# Designing an antibody against a sulfite reductase subunit

The target is the gamma subunit of dissimilatory-type sulfite reductase from Lawsonia intracellularis. Its binding site spans helices and loops, mixing charged side chains with aromatic and aliphatic surface.

Target sequence: MAEVIYKGKNFEVDEDGFLLNFENWGPEWVDYVKESEGISEVTDAHRKIIEFLQDYYKKNGIAPMVRIISKNTGYKLKEIYEFFPSGPGKGACRMAGLPKPTGCV

Starting antibody variable domains: VH: QVQLQESGPGLVKPSETLSLTCTVSGGSISLRHPFWTWIRQSPGKGLEWIGHIGFNENTVYNPSLKSRLTISIDTSKTQFSLKLSSVTAADTAIYYCVRENYKDDTAIWGQGTMVTVSS VL: DIQMTQSPSSLSASVGDRVTITCQASQDIDDDLNWYQQKPGKAPKLLIYDATKLQTGVPSRFSGSGSGTDFTFTISSLQPEDIATYFCQHTYTEIKAFGGGTKVEIK

Structure prediction before any mutation:
Amino acid sequence: MAEVIYKGKNFEVDEDGFLLNFENWGPEWVDYVKESEGISEVTDAHRKIIEFLQDYYKKNGIAPMVRIISKNTGYKLKEIYEFFPSGPGKGACRMAGLPKPTGCV
Amino acid sequence: QVQLQESGPGLVKPSETLSLTCTVSGGSISLRHPFWTWIRQSPGKGLEWIGHIGFNENTVYNPSLKSRLTISIDTSKTQFSLKLSSVTAADTAIYYCVRENYKDDTAIWGQGTMVTVSS
Amino acid sequence: DIQMTQSPSSLSASVGDRVTITCQASQDIDDDLNWYQQKPGKAPKLLIYDATKLQTGVPSRFSGSGSGTDFTFTISSLQPEDIATYFCQHTYTEIKAFGGGTKVEIK
């Protein structure tokens, strides 16, 4: 367990930087991950993916596979990597406040 | 112009660890877009994608190799590496390092290096 | 996982012949398929991406078609320099896979 302090707000994270307590997810967490990913702007495309990930996780208890993300959002894997340079797991799931995905992403 | 060159021992004994390095010249390795990829080719199995390392050291491994595989990157040396533990004769192959760039749909391949696993 | 079945494994054709190679994916991969050319002693070279799109600098005699599970690679008029092994590769998931290859020879 580690801590991230960003603009006065404290986040508990796992060893790979994933948020441990979803209750702490919000605009500051999104902004923190945006900067760590080198994203200049969080767009509607980013928010669409984040919302899908959160809704899917709430319903299923696990993160979706990439092909499920693509099918439901309309974005191909290549586009997901353009939006989230660290990919659908370390990039998108982390920004969405989900725990570290296990197995396939 | 970016160039990739594989280096490492050409002969590895069974049960030991295969260790290869890819040196990147003529460009930067500290980029958000490229996947730094390993691919191998054997007479029996053809081309096999091994895995890649990307931005923030995001790694993706072929499930068939995952338990024995480590891919890492050293941006200060402009290098990325492959370690495959507990090798057998089935790991005998030509190993290629590849820069894949999703942003402009390009791939730059190294020349390949032959690795033989033999007693 | 997604398996790529490529056929034929080898073929011989005359200069000027039309050559056709096929790949079948074990499941729907949309158009996320690449075609590579590998000449003896060389690394593979990307010819076609996204099933149909010609990579920069690749001669127009090379083409690709298909989507879903069935894909075709065509050389409209075989040239001596086209002697090579050709591979398909899916890029539908983060885990990539290649077809078994097709060796093309001049008879």
């Amino acid at each position: 367990m580690a801590e991230v302090i960003y603009k006065g707000k404290n986040f508990e994270v796992d060893e790979d930087g994933f948020l441990l307590n979803f209750e702490n997810w919000g605009p500051e967490w999104v902004d923190y991950v945006k900067e760590s990913e080198g994203i200049s702007e969080v767009t509607d495309a980013h928010r669409k993916i984040i919302e899908f990930l959160q809704d899917y996780y709430k319903k299923n208890g696990i993160a979706p596979m990439v092909r499920i993300i693509s099918k439901n959002t309309g974005y191909k894997l290549k586009e997901i990597y353009e939006f989230f340079p660290s990919g659908p797991g370390k990039g998108a799931c982390r920004m969405a406040g989900l725990p570290k995905p296990t197995g396939c992403v | 112009q970016v160039q990739l060159q594989e280096s490492g021992p050409g002969l590895v004994k069974p049960s030991e660890t295969l260790s290869l390095t890819c040196t990147v010249s003529g460009g930067s390795i500290s980029l958000r877009h490229p996947f730094w990829t390993w691919i191998r080719q054997s007479p029996g199995k053809g081309l096999e994608w091994i895995g890649h390392i990307g931005f923030n050291e995001n790694t993706v491994y072929n499930p068939s190799l995952k338990s024995r595989l480590t891919i890492s990157i050293d941006t200060s040396k402009t290098q990325f590496s492959l370690k495959l533990s507990s090798v057998t004769a089935a790991d005998t192959a030509i190993y290629y390092c590849v820069r894949e760039n999703y942003k402009d749909d390009t791939a730059i391949w190294g020349q390949g290096t032959m690795v033989t696993v033999s007693s | 996982d997604i398996q790529m079945t490529q056929s034929p494994s080898s073929l011989s054709a005359s200069v000027g012949d039309r050559v056709t190679i096929t790949c079948q994916a074990s499941q729907d991969i949309d158009d996320d398929l690449n075609w590579y050319q590998q000449k003896p002693g060389k690394a593979p070279k990307l010819l076609i991406y996204d099933a149909t799109k010609l990579q920069t600098g690749v001669p127009s005699r090379f083409s690709g078609s298909g989507s879903g599970t069935d894909f075709t690679f065509t050389i409209s008029s075989l040239q001596p320099e086209d002697i090579a092994t050709y591979f398909c590769q899916h890029t539908y998931t983060e885990i990539k896979a290649f077809g078994g290859g097709t060796k093309v020879e001049i008879k």

All structures and outcomes here are computed, and none is measured in a laboratory. Numbering is sequential along each chain, and antibody residues are marked heavy-chain or light-chain. Each mutant is built from and compared with the incumbent, the best design so far.

## Tryptophan in place of heavy-chain Tyr102 and light-chain Asp31, methionine in place of light-chain Glu94

Heavy-chain Tyr102 rests against target Lys78, Tyr81 and Glu82, hydrogen-bonding to Tyr81's backbone. Light-chain Asp31 salt-bridges target Lys76, while light-chain Glu94 contacts target Leu77 and Pro88 and hydrogen-bonds to Tyr81. How does this mutant compare with the incumbent?

Result: Predicted binding is far worse, with no reliable placement on the target. Added bulk or lost acidic groups could be responsible.

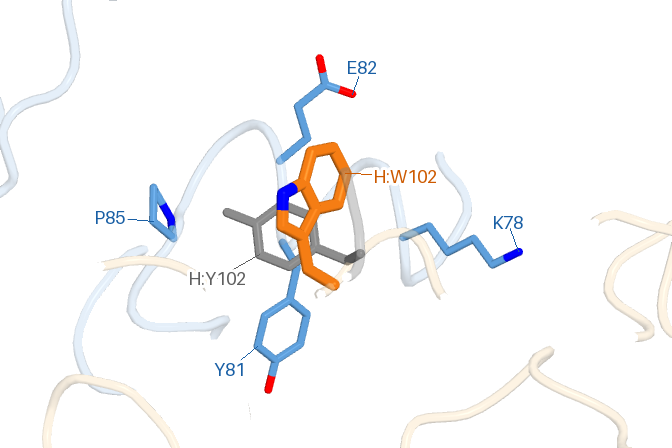
Tryptophan in place of heavy-chain Tyr102 (old side chain gray, new orange), with target Lys78, Tyr81, Glu82 and Pro85 in blue. These views use one predicted model apiece and draw its polar contacts as dashes; the text counts only contacts that most of the models share.

## Tyrosine in place of heavy-chain Asn58 and Lys103, tryptophan in place of light-chain Asp32

Heavy-chain Asn58 hydrogen-bonds to target Ser86's backbone, and heavy-chain Lys103 grazes target Glu82. Light-chain Asp32 salt-bridges target Lys76. Does the antibody bind better with these swaps?

Result: No, it is predicted to bind far worse, and its position is uncertain. Large rings may suit these polar spots poorly, though the swaps cannot be judged separately.

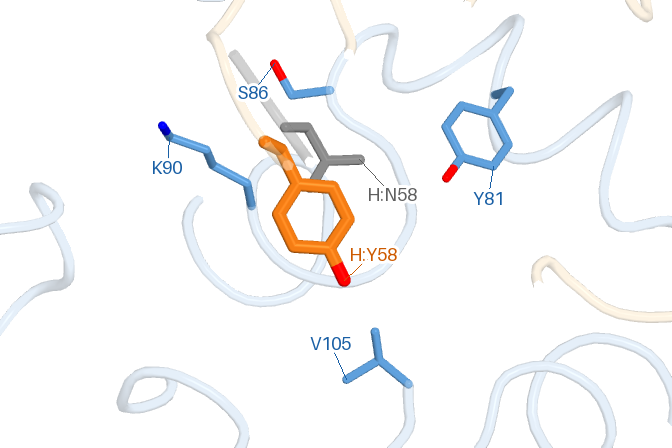
Tyrosine in place of heavy-chain Asn58, overlaid on the incumbent's pose near target Tyr81, Ser86 and Lys90.

## Arginine in place of heavy-chain Tyr102

This CDR-H3 tyrosine lies against target Lys78, Tyr81 and Glu82. Does arginine compromise binding?

Result: Yes, severely in the prediction, which yields no dependable complex. Losing the ring while bringing positive charge near target Lys78 is a plausible cause.

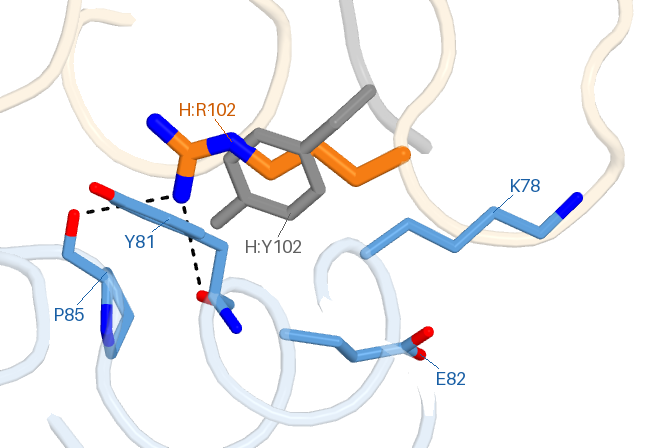
Arginine in place of heavy-chain Tyr102, with target Lys78, Tyr81, Glu82 and Pro85.

## Glycine in place of heavy-chain Asn58

This CDR-H2 asparagine nestles against target Ser86 and bonds to its backbone. Does glycine improve the fit?

Result: No, predicted binding worsens greatly, and no convincing arrangement emerges. Glycine removes the amide and may loosen the loop, suggesting that asparagine anchors it.

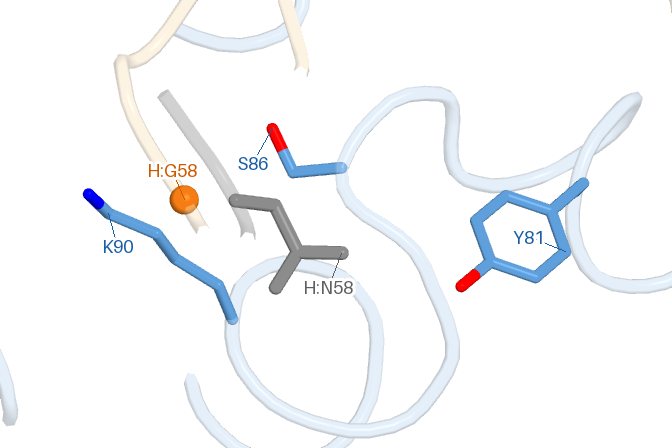
Glycine in place of heavy-chain Asn58, overlaid on the incumbent's pose near target Tyr81, Ser86 and Lys90.

## Histidine in place of heavy-chain Phe55

This CDR-H2 ring leans on target Glu37 and Pro85. How does histidine alter recognition?

Result: Predicted recognition worsens. Histidine keeps both contacts and adds a hydrogen bond to target Glu37's backbone. However, heavy-chain Arg32 loses touch with target Pro85, heavy-chain Asn56 loses its backbone bond to target Lys90, and heavy-chain Asn58 sits less snugly against target Ser86. The smaller, more polar ring may support its neighbours less well.

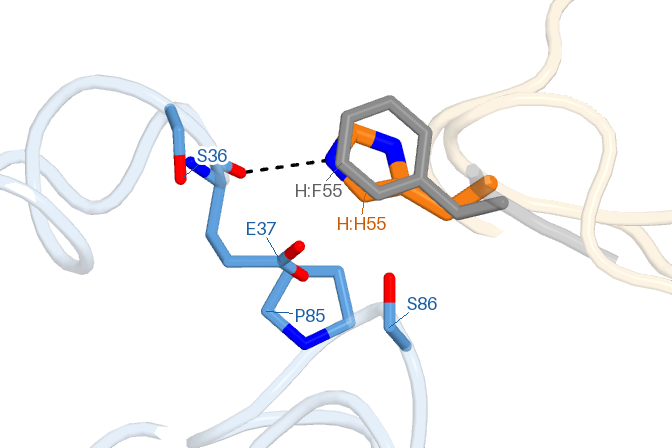
Histidine in place of heavy-chain Phe55, with target Ser36, Glu37, Pro85 and Ser86.

## Phenylalanine in place of heavy-chain Lys103, asparagine in place of heavy-chain Asp105, lysine in place of light-chain Thr93

Heavy-chain Asp105 salt-bridges target Lys78. Heavy-chain Lys103 and light-chain Thr93 only brush target Glu82 and Leu77, respectively. Might these swaps hold the target more firmly?

Result: No, the predicted hold is far weaker, with no trustworthy pose. Neutralising the aspartate and adding lysine near target Arg67 are both suspects.

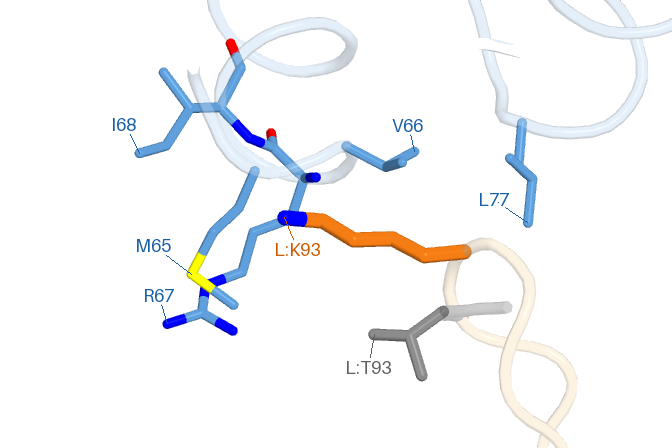
Lysine in place of light-chain Thr93, overlaid on the incumbent's pose near target Val66, Arg67 and Leu77.

## Leucine in place of heavy-chain Asn56

This CDR-H2 residue hydrogen-bonds to target Glu37, Ser86 and the backbone of Ser36, while its own backbone bonds to target Lys90. How does leucine compare?

Result: Predicted binding is far worse, and the docking is unreliable. Leucine is similar in size but lacks the amide, so the side-chain hydrogen bonds probably matter.

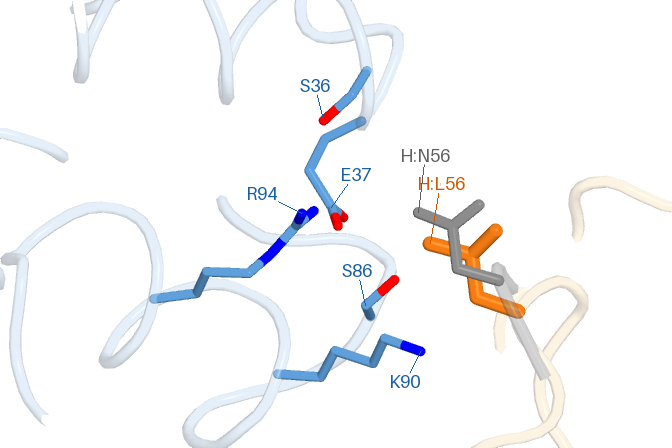
Leucine in place of heavy-chain Asn56, with target Ser36, Glu37, Ser86 and Lys90.

## Phenylalanine in place of heavy-chain Arg32 and light-chain Tyr92, asparagine in place of light-chain Thr91

Heavy-chain Arg32 contacts target Pro85 and hydrogen-bonds to Gly38's backbone. Light-chain Tyr92 lies against target Arg67, and light-chain Thr91 skims target Leu77. Does this mutant bind better?

Result: No, far worse by prediction, with no settled placement. Phenylalanine cannot supply arginine's hydrogen bond, but the other swaps may contribute.

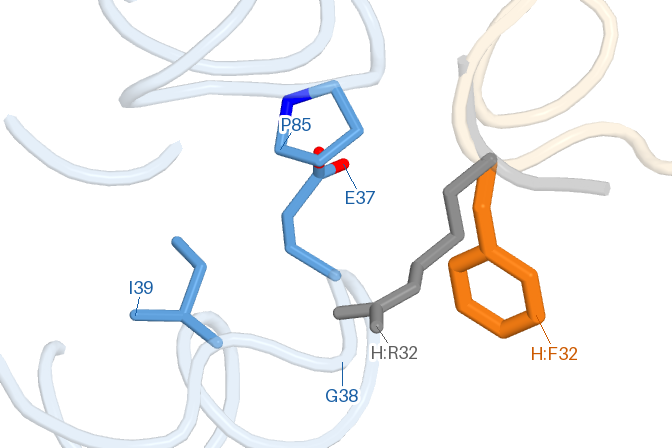
Phenylalanine in place of heavy-chain Arg32, overlaid on the incumbent's pose near target Glu37, Gly38 and Pro85.

## Lysine in place of heavy-chain Arg32, arginine in place of light-chain Asp32, serine in place of light-chain Thr93

Heavy-chain Arg32 bonds to target Gly38, light-chain Asp32 pairs with target Lys76, and light-chain Thr93 just reaches target Leu77. Do these swaps compromise binding?

Result: Yes, predicted binding falls sharply, and no credible complex forms. The charge reversal facing target Lys76 is the likeliest cause, though it is not tested alone.

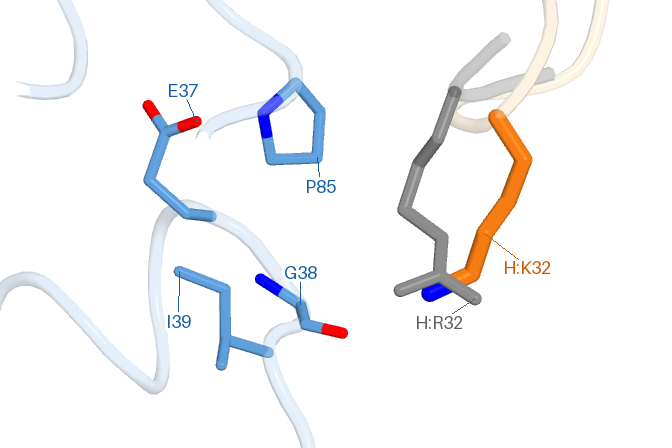
Lysine in place of heavy-chain Arg32, overlaid on the incumbent's pose near target Glu37, Gly38 and Pro85.

## Aspartate in place of light-chain Gln27

This CDR-L1 glutamine makes only glancing contact with target Arg67. Does aspartate improve complementarity?

Result: Yes, predicted binding improves, and this mutant becomes the incumbent. Aspartate salt-bridges target Arg67, and heavy-chain Asn58 gains contact with target Lys90. Engaging the arginine more fully probably explains the gain.

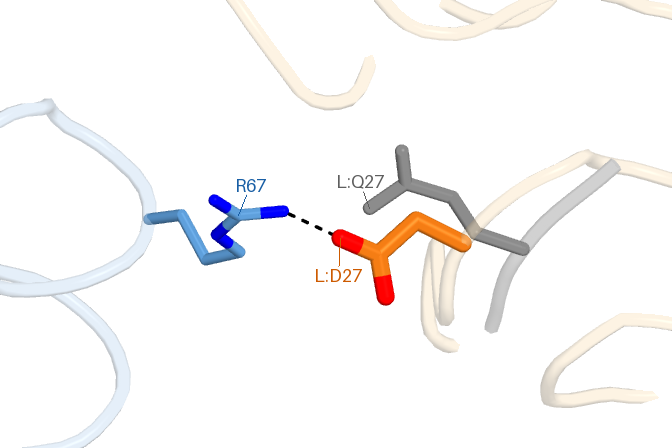
Aspartate in place of light-chain Gln27, with target Arg67.

## Lysine in place of heavy-chain Arg32, leucine in place of heavy-chain Phe35, phenylalanine in place of heavy-chain Tyr102

Heavy-chain Arg32 now bonds to the backbones of target Glu37 and Gly38. Heavy-chain Phe35 and Tyr102 both meet target Tyr81, with Tyr102 also against Lys78. How do these swaps alter recognition?

Result: Predicted recognition improves, and all three are carried forward. Lysine keeps the bond to target Gly38 but not Glu37, while leucine and phenylalanine retain their predecessors' contacts. Heavy-chain His52 and Asn58 gain hydrogen bonds to target Tyr81, although Asn58 leaves target Lys90. Smaller neighbours may let Tyr81 settle among polar partners, but no single swap earns the credit.

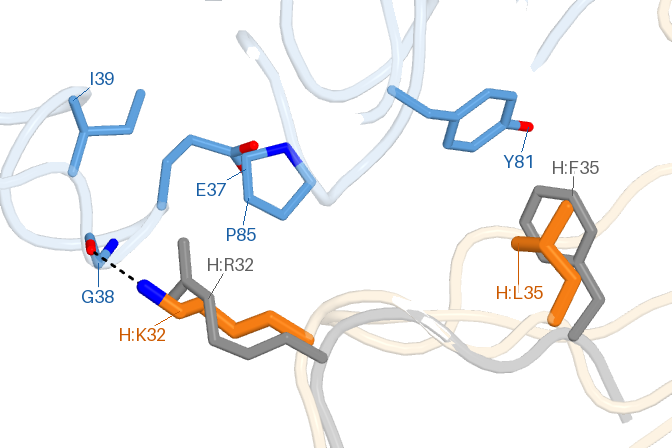
Lysine in place of heavy-chain Arg32 and leucine in place of heavy-chain Phe35, with target Gly38, Tyr81 and Pro85.

## Phenylalanine in place of heavy-chain Leu35, histidine in place of heavy-chain Asn101, tyrosine in place of heavy-chain Phe102

Heavy-chain Leu35 touches target Tyr81, and heavy-chain Phe102 touches target Lys78 and Tyr81. Heavy-chain Asn101 has no lasting target contact. Might this mutant grip more firmly?

Result: No, less firmly in the model. The restored rings keep those contacts, and histidine adds none. Heavy-chain Asn58 returns to target Lys90, and both it and heavy-chain His52 lose their bonds to target Tyr81, which may explain the decline.

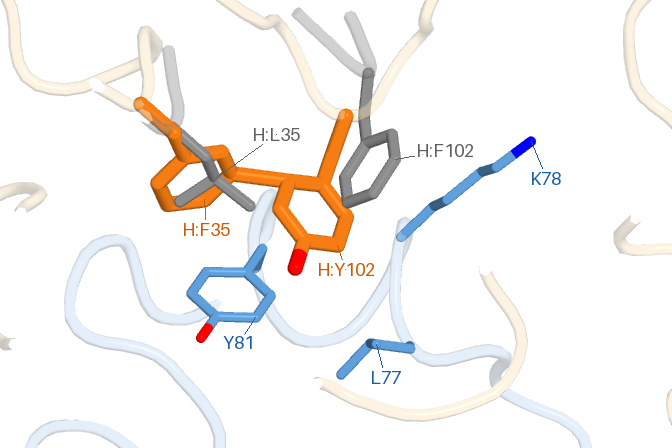
Tyrosine in place of heavy-chain Phe102 and phenylalanine in place of heavy-chain Leu35, with target Leu77, Lys78 and Tyr81.

## Threonine in place of heavy-chain Ser30, glycine in place of heavy-chain Leu31, tryptophan in place of light-chain Asp27

Neither heavy-chain residue touches the target consistently, while light-chain Asp27 salt-bridges target Arg67. How does this mutant compare?

Result: It is predicted to bind better and becomes the incumbent. Tryptophan lies against target Arg67, so a ring can apparently stand in for the salt bridge. Heavy-chain Phe102 gains contact with target Leu77, and light-chain Asp30 with target Lys76. The new threonine and glycine make no steady contacts but could help by reshaping CDR-H1.

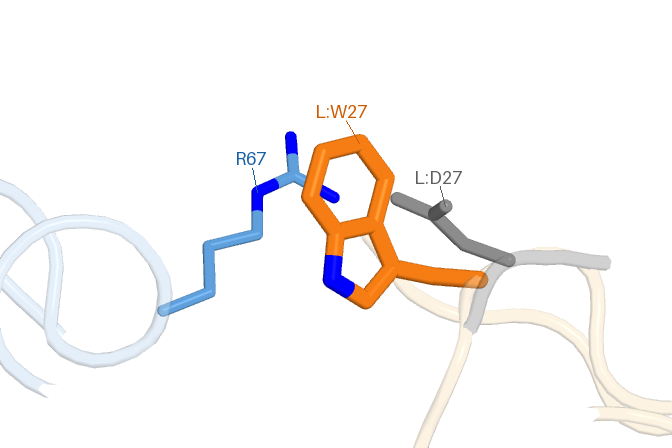
Tryptophan in place of light-chain Asp27, with target Arg67.

## Leucine in place of heavy-chain Asn58 and light-chain Tyr92, glutamate in place of light-chain Asp30

Heavy-chain Asn58 hydrogen-bonds to target Tyr81 and Ser86. Light-chain Tyr92 contacts target Arg67, and light-chain Asp30 salt-bridges target Lys76. Does the antibody bind better with these swaps?

Result: No, predicted binding is far worse. Glutamate keeps the salt bridge, but heavy-chain Leu58 trades the hydrogen bonds for contact with target Lys90, and light-chain Leu92 leaves target Arg67, merely grazing Leu77. Heavy-chain His52 and Phe102 lose their links to target Tyr81 and Leu77, respectively. Either leucine could be costly.

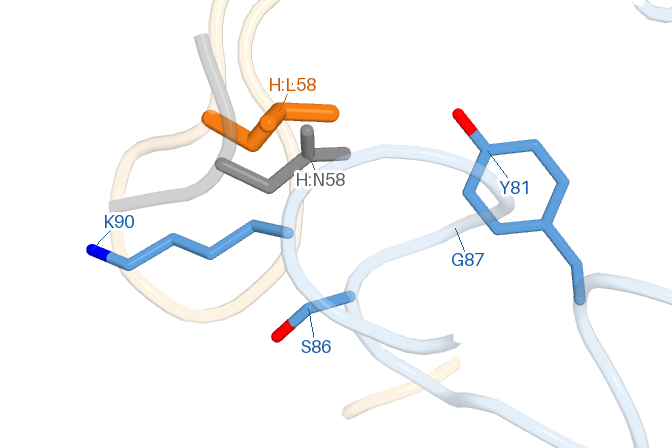
Leucine in place of heavy-chain Asn58, with target Tyr81, Ser86 and Lys90.

## Tyrosine in place of heavy-chain Phe102

This ring contacts target Leu77, Lys78 and Tyr81. Does adding a hydroxyl compromise binding?

Result: No, predicted binding is about the same, and the incumbent stays. Tyrosine gives up target Leu77 and Lys78 but reaches Glu82 and bonds to Tyr81's backbone, apparently an even trade. This swap alone therefore seems unlikely to explain the earlier differences.

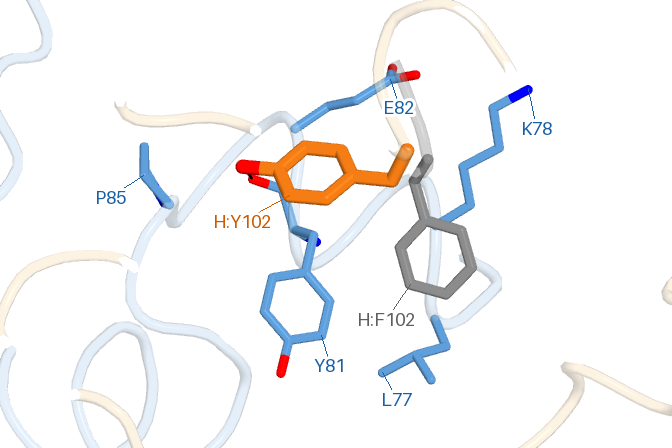
Tyrosine in place of heavy-chain Phe102, with target Leu77, Lys78, Tyr81 and Glu82.

## The resulting design

The best design carries heavy-chain Thr30, Gly31, Lys32, Leu35 and Phe102, plus light-chain Trp27. It is predicted to bind far better than the starting antibody, with a confidently modelled interface.

Final sequence: VH: QVQLQESGPGLVKPSETLSLTCTVSGGSITGKHPLWTWIRQSPGKGLEWIGHIGFNENTVYNPSLKSRLTISIDTSKTQFSLKLSSVTAADTAIYYCVRENFKDDTAIWGQGTMVTVSS VL: DIQMTQSPSSLSASVGDRVTITCQASWDIDDDLNWYQQKPGKAPKLLIYDATKLQTGVPSRFSGSGSGTDFTFTISSLQPEDIATYFCQHTYTEIKAFGGGTKVEIK

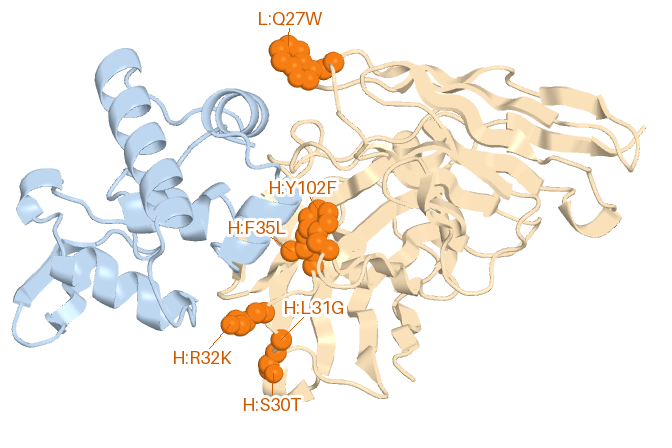
The final complex, with the target pale blue, the antibody pale orange and side chains that differ from the start as orange spheres.

## What this target wants

The predictions favor surrounding target Tyr81 with both nonpolar and polar partners: phenylalanine or tyrosine at heavy-chain 102, leucine at heavy-chain 35, and hydrogen bonds from heavy-chain His52 and Asn58 and light-chain Glu94. Around target Glu37, Pro85 and Ser86, they favor heavy-chain Phe55, Asn56 and Asn58, with lysine or arginine at heavy-chain 32 reaching target Gly38.

The best modelled design meets target Lys76 with light-chain aspartates 30, 31 and 32, and target Lys78 with heavy-chain Asp105. Target Arg67 takes light-chain Tyr92 alongside aspartate or tryptophan at light-chain 27.

The clearest swaps to avoid in these predictions are heavy-chain histidine at 55, leucine at 56, glycine at 58 and arginine at 102. Removing the acids that face the target's lysines also looks risky, though that evidence comes only from combined swaps.